# Side-chain swaps in a minibinder against a bacterial DUF503 protein

The binder covered a largely hydrophobic stretch of β-strands on a bacterial DUF503 domain-containing protein, where small alanine, glycine and serine residues lay alongside valine, methionine and leucine. Every structure and outcome reported here was computed, and none was measured.

Target sequence: MVVGIARYELVLHAPQNLKEKRGIVRKILGRCRERFPISAAEVGCHDLWQRASIGVAVVVADEAEADSVFARIEEEIDRIGLAEVCDRETEFVHL

Starting binder sequence: SSRREEIEAEIDRLKGLRRRNGRGPKAARMSPEEKRREARRLLALAEALIAELEVSPEDRDYLEFIAGIFRGVLRQLDRELARAAAQ

The 87-residue starting design, which served as the first lead, met the target mainly through its third helix. Binder Phe65, Ile69, Val73, Gln76 and Leu77 faced the strands, while Lys35 of the second helix rested against target Leu95. Each design was made from the current lead and compared with it.

1. The F65G swap was predicted to be detrimental. Binder Phe65 had covered target Ser39, Ala40, Ala41, Gly55, Val56 and Ala57, with a backbone hydrogen bond to Ser39. The glycine design could not be placed confidently on the target. Losing the ring probably left this patch of mostly small residues uncovered, and glycine may also have destabilized the helix.

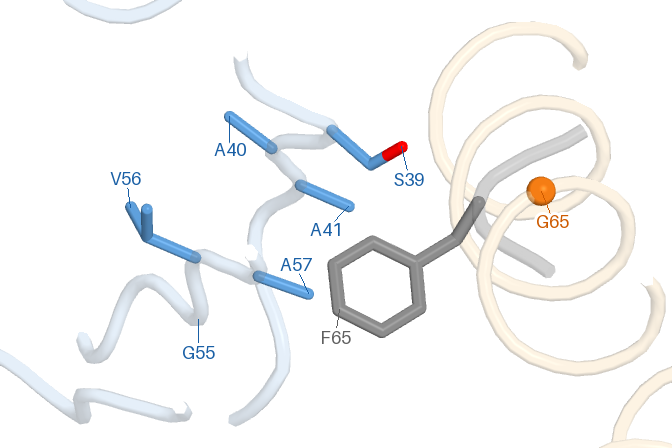
F65G is shown with target Ser39, Ala40, Ala41, Gly55, Val56 and Ala57, with the old side chain gray, the new residue orange and the target blue. Here and below, any dashes link polar atoms that lie close in one sampled model; only those that persist from model to model count as bonds in the text.

2. Swapping in V73I and E80H together loosened the binder's modelled hold. Binder Val73 had nestled against target Met1, Val59 and Leu95, whereas Glu80 only grazed target Met1 and Ala61. No reliable complex emerged. Isoleucine may have crowded the valine's site, but the two effects could not be separated.

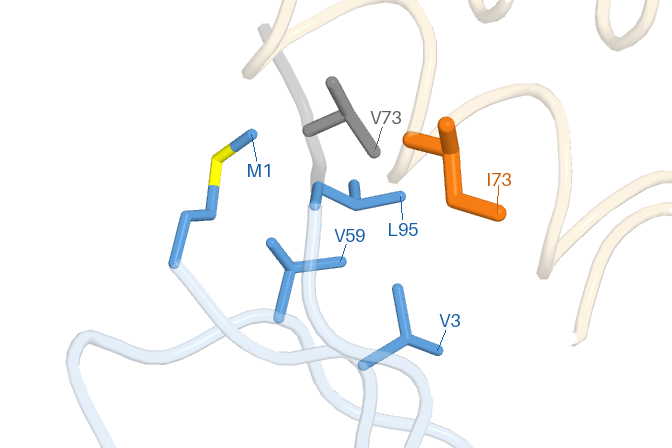
V73I is shown with target Met1, Val3, Val59 and Leu95.

3. In the predictions, Q76K appeared to compromise binding. Binder Gln76 had lain against target Met1, Val59 and Val60, and the lysine design's placement was uncertain. A charged tip was plausibly a poor match for these nonpolar neighbors.

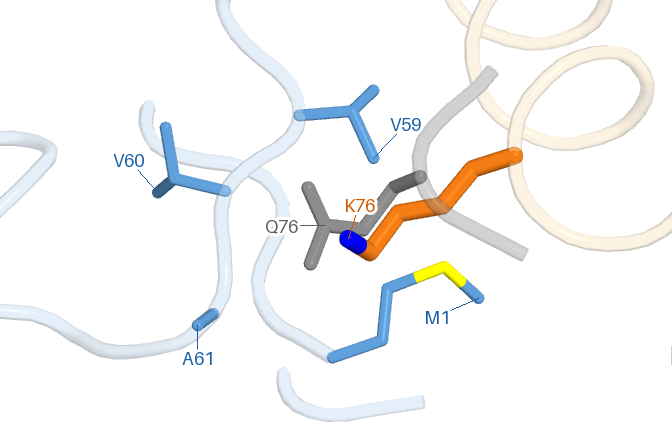
Q76K is shown with target Met1, Val59, Val60 and Ala61.

4. E80A weakened predicted binding. Binder Glu80 had made only glancing contact with target Met1 and Ala61, yet the alanine design lacked a dependable bound arrangement. Such marginal contacts did not explain the loss.

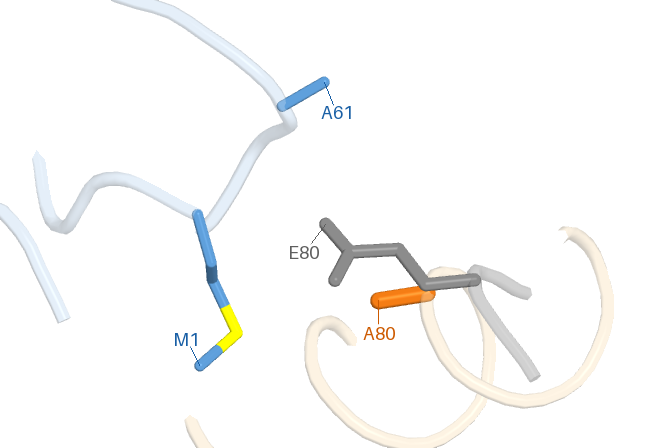
E80A is overlaid on the earlier design's pose, beside target Met1 and Ala61.

5. With Q76I, expected binding went down. The contacts of binder Gln76 with target Met1, Val59 and Val60 gave way to an ill-defined complex. Hydrophobicity alone was apparently insufficient here, perhaps because the shorter, β-branched isoleucine had an unsuitable shape.

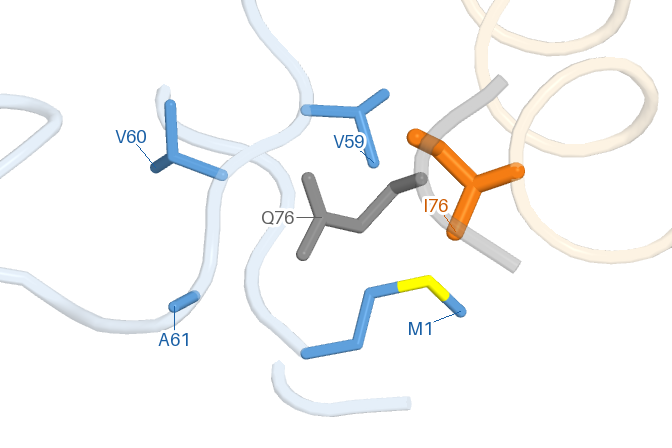
Q76I is shown with target Met1, Val59, Val60 and Ala61.

6. The L77Y design was computed to be unfavorable. Binder Leu77 had leaned on target Met1, and no trustworthy placement was found with tyrosine. The larger, more polar ring may have fitted this edge of the interface less well than leucine.

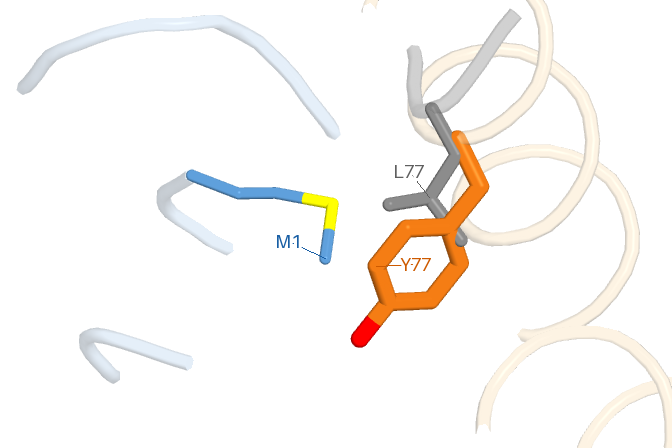
L77Y is shown with target Met1.

7. The paired swaps R75I and R79F made the predicted hold looser. Binder Arg75 had brushed target Pro37, and Arg79 had no consistent partner. Exchanging both charges for hydrophobic groups left the binding geometry unresolved, a result that these sparse contacts did not account for.

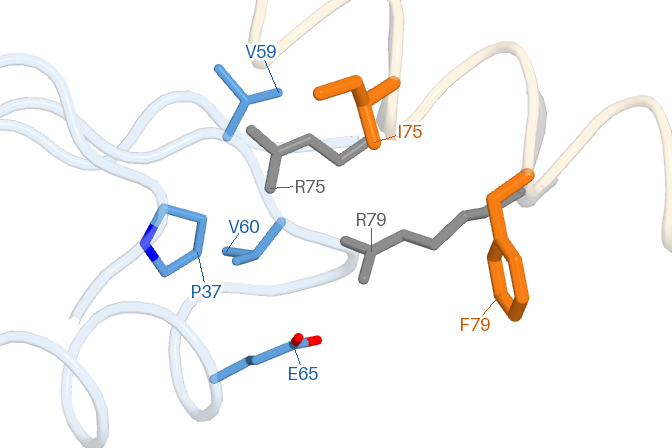
R75I and R79F are overlaid on the earlier design's pose, with target Pro37, Val59, Val60 and Glu65.

8. As modelled, F65Y with E80A appeared to impair binding. Binder Phe65 had covered the patch around target Ala40 and Gly55, and Glu80 had skimmed target Met1 and Ala61. The new design had no convincing placement. Burying a hydroxyl could have been costly, but E80A had already been unfavorable alone, so the tyrosine's share remained unknown.

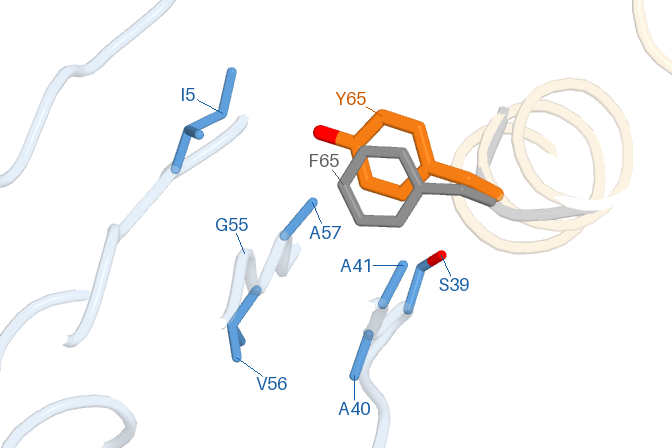
F65Y is overlaid on the earlier design's pose, with target Ile5, Ser39, Ala40, Ala41, Gly55, Val56 and Ala57.

9. I69M with R75Y reduced computed binding. Binder Ile69 had sat on target Val3 and Ala57, while Arg75 had just reached target Pro37. The new complex was too uncertain to interpret. Flexible methionine may have packed less firmly than isoleucine, although neither swap was tested alone.

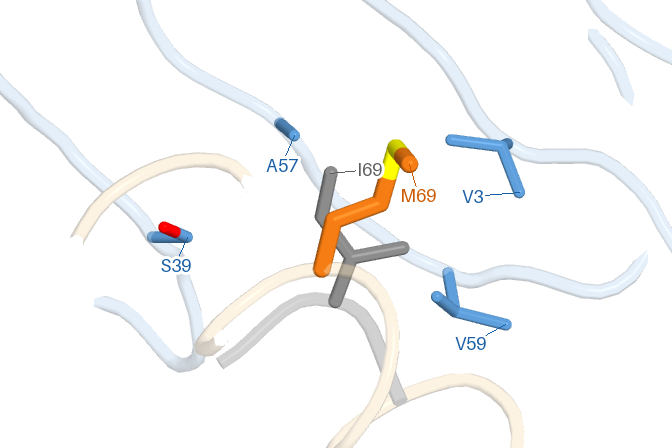
I69M is shown with target Val3, Ser39, Ala57 and Val59.

10. When L81A was made, predicted binding went up. Neither leucine nor alanine at this third-helix position kept a steady contact with the target, so the contacts offered no explanation. Alanine's preference for helices may have helped indirectly. This design became the current lead, and L81A was carried forward.

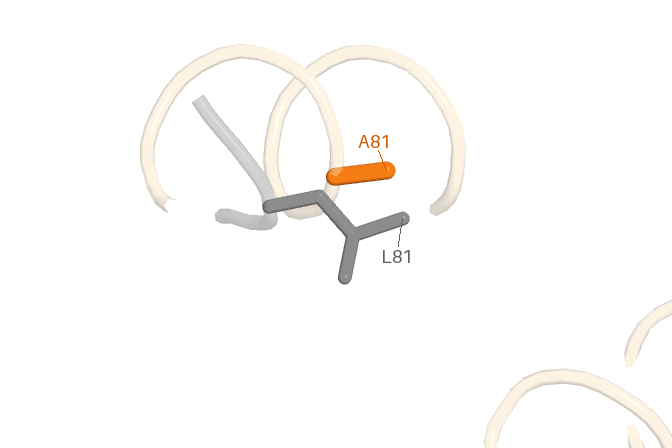
L81A is shown with no target residue close enough to draw.

11. The computed verdict on V73A was unfavorable. In the current lead, binder Val73 touched target Met1 and Val59, whereas the alanine design could not be positioned reliably. A lone methyl group was probably too small to fill this hydrophobic site.

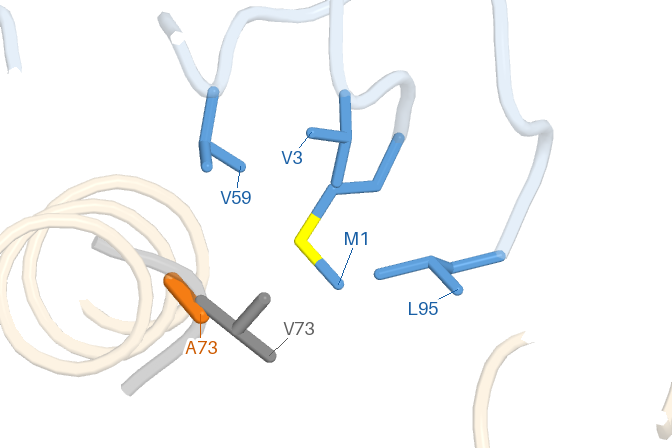
V73A is shown with target Met1, Val3, Val59 and Leu95.

12. The Q76Y swap made the modelled hold far tighter. Binder Tyr76 met the same target residues as glutamine had: Met1, Val59 and Val60. Its broad, flat ring probably covered this nonpolar surface more fully than glutamine, lysine or isoleucine could, although the last two had been tested without L81A. The design became the current lead, carrying both L81A and Q76Y.

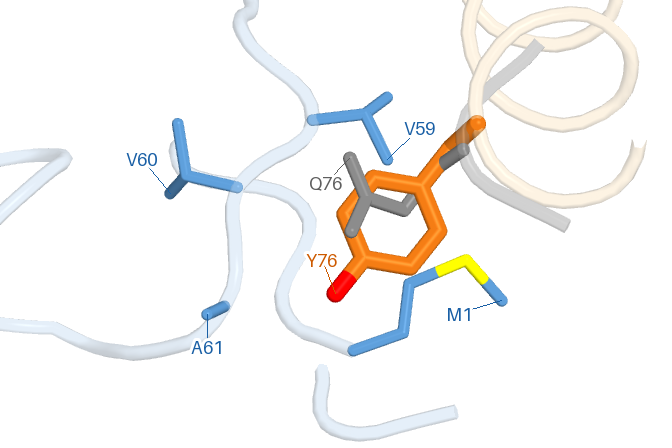
Q76Y is shown with target Met1, Val59, Val60 and Ala61.

13. In the predictions, L53P with E64S appeared to boost binding. Binder position 53, in a loop, had no lasting target contact before or after, and both Glu64 and Ser64 in the third helix only grazed target Ser39. Proline might have stiffened the loop, but the contacts did not explain the gain, and neither swap could be credited alone. Both joined the current lead.

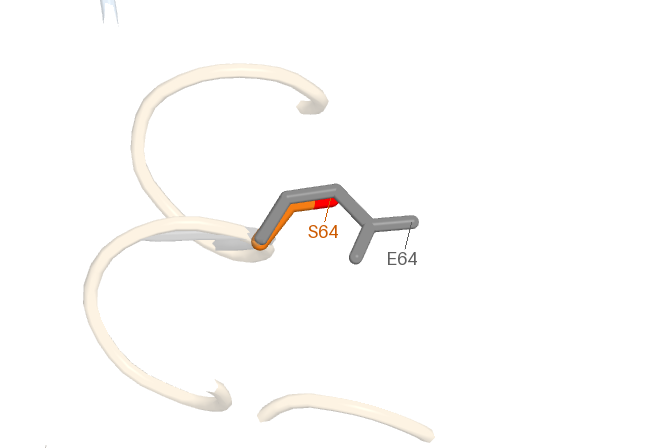
E64S is shown with no target residue near enough to draw.

14. G72N with L77W greatly weakened predicted binding. Binder Gly72 had lightly touched target Val59, and asparagine added faint contacts with target Pro37, Ile38 and Ser39. Binder Trp77 pressed against target Met1 and Leu95, where leucine had by now only brushed Met1. Elsewhere, binder Val73 traded target Val59 for Leu95, binder Arg18 left target Val93, and binder Lys35 lost its hydrogen bond to the Leu95 backbone. The added bulk may have shifted the binder at the expense of existing contacts.

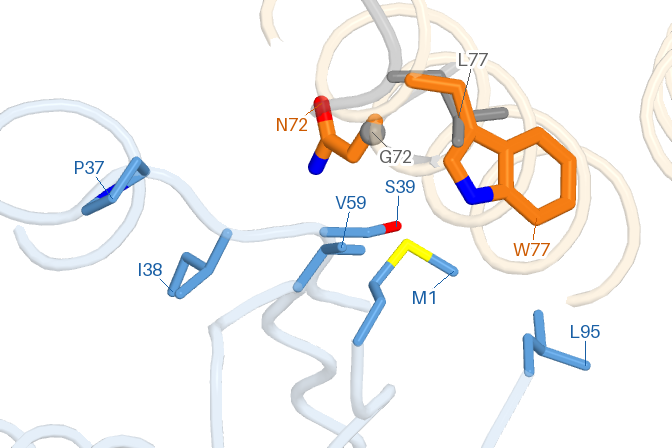
G72N and L77W are shown with target Met1, Pro37, Ile38, Ser39, Val59 and Leu95.

15. With L77R, expected binding fell sharply. Binder Arg77 engaged target Met1 more closely than leucine had, and binder Val73 gained target Leu95. However, the binder's first helix lost packing, as Leu14 left target Leu95 and both Lys15 and Arg18 left target Val93. Together with the tyrosine and tryptophan designs, this suggested that larger side chains at position 77 disturbed the wider fit.

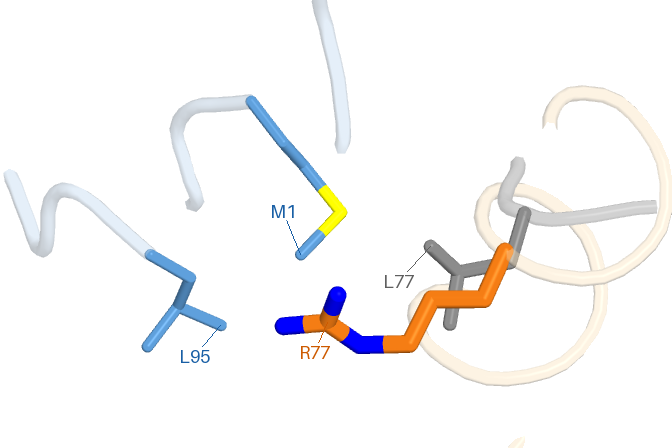
L77R is shown with target Met1 and Leu95.

16. The F65H swap was predicted to be strongly detrimental. Binder Phe65 had spanned target Ser39 to Ala41 and Gly55 to Ala57, and histidine yielded no well-defined complex. Its smaller, more polar ring was probably a poor substitute on this mostly nonpolar patch.

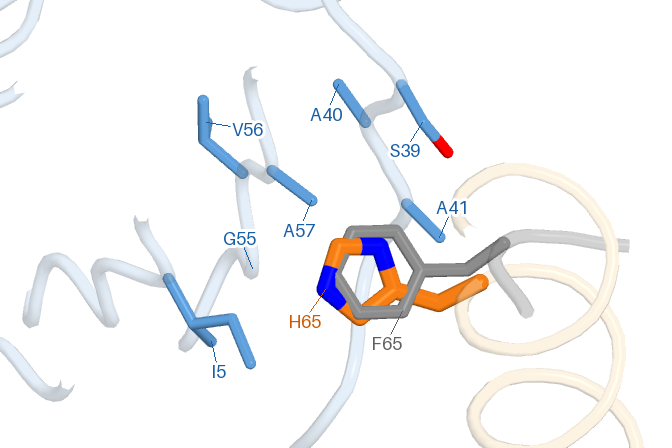
F65H is shown with target Ile5, Ser39, Ala40, Ala41, Gly55, Val56 and Ala57.

17. The L14I swap loosened the computed hold. Binder Leu14, in the first helix, had rested on target Leu95, but isoleucine found no steady partner. Binder Lys15 also lost its salt bridge to target Glu91 and its contact with Val93, and binder Lys35 no longer packed against Leu95. Moving the branch point toward the backbone apparently unsettled this whole side of the interface.

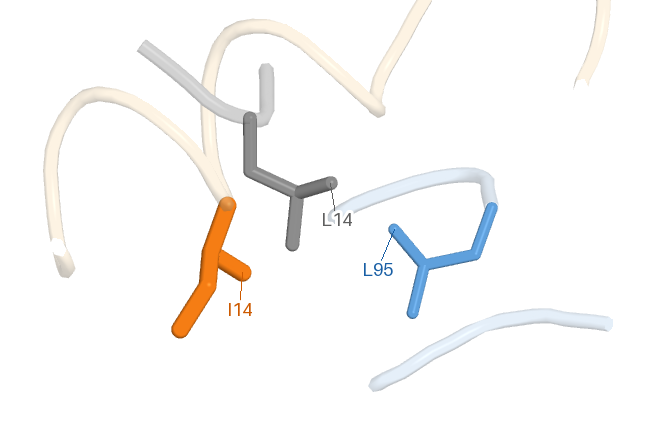
L14I is shown with target Leu95.

18. As modelled, E58F appeared to compromise binding. At this third-helix position, both glutamate and phenylalanine lay against His46 in a target loop, but the swap cost binder Lys15 its contact with target Val93. Glutamate may have been the better electrostatic partner for histidine, though the contacts did not establish this.

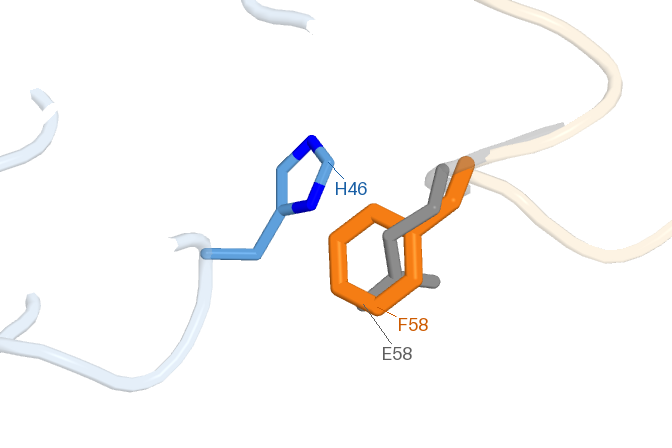
E58F is shown with target His46.

The best design overall was design 13, which carried L53P, E64S, Q76Y and L81A. It was predicted to bind far better than the starting design, and its interface was modelled with confidence.

Final binder sequence: SSRREEIEAEIDRLKGLRRRNGRGPKAARMSPEEKRREARRLLALAEALIAEPEVSPEDRDYLSFIAGIFRGVLRYLDREAARAAAQ

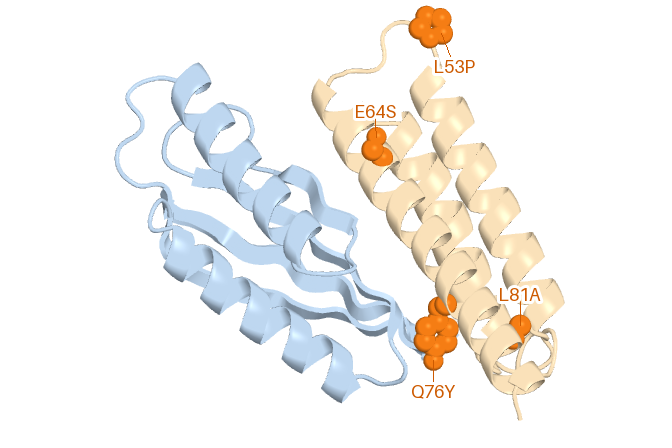
The final complex is shown with the target pale blue, the binder pale orange and the side chains that differ from the start as orange spheres.

Against this target, the predictions favored a helix presenting two aromatic rings with compact aliphatic residues between them. Binder Phe65 covered the patch around target Ala40 and Gly55, Ile69 met target Ala57, Val73 met target Met1 and Val59, and Tyr76 spread over target Met1, Val59, Val60 and Ala61. A second group held the target's C-terminal strand. There, binder Leu14 contacted target Leu95, binder Lys15 paired with target Glu91, and binder Arg18 and Lys35 hydrogen-bonded to the backbone of target His94 and Leu95, respectively.

In the binder, the predictions disfavored smaller or more polar residues at position 65, alanine at 73, lysine or isoleucine at 76, side chains larger than leucine at 77, and isoleucine at 14. They also favored keeping glutamate at 58 and 80. Overall, they preferred fuller coverage of the nonpolar strands, provided that the contacts along the target's C-terminal strand were preserved.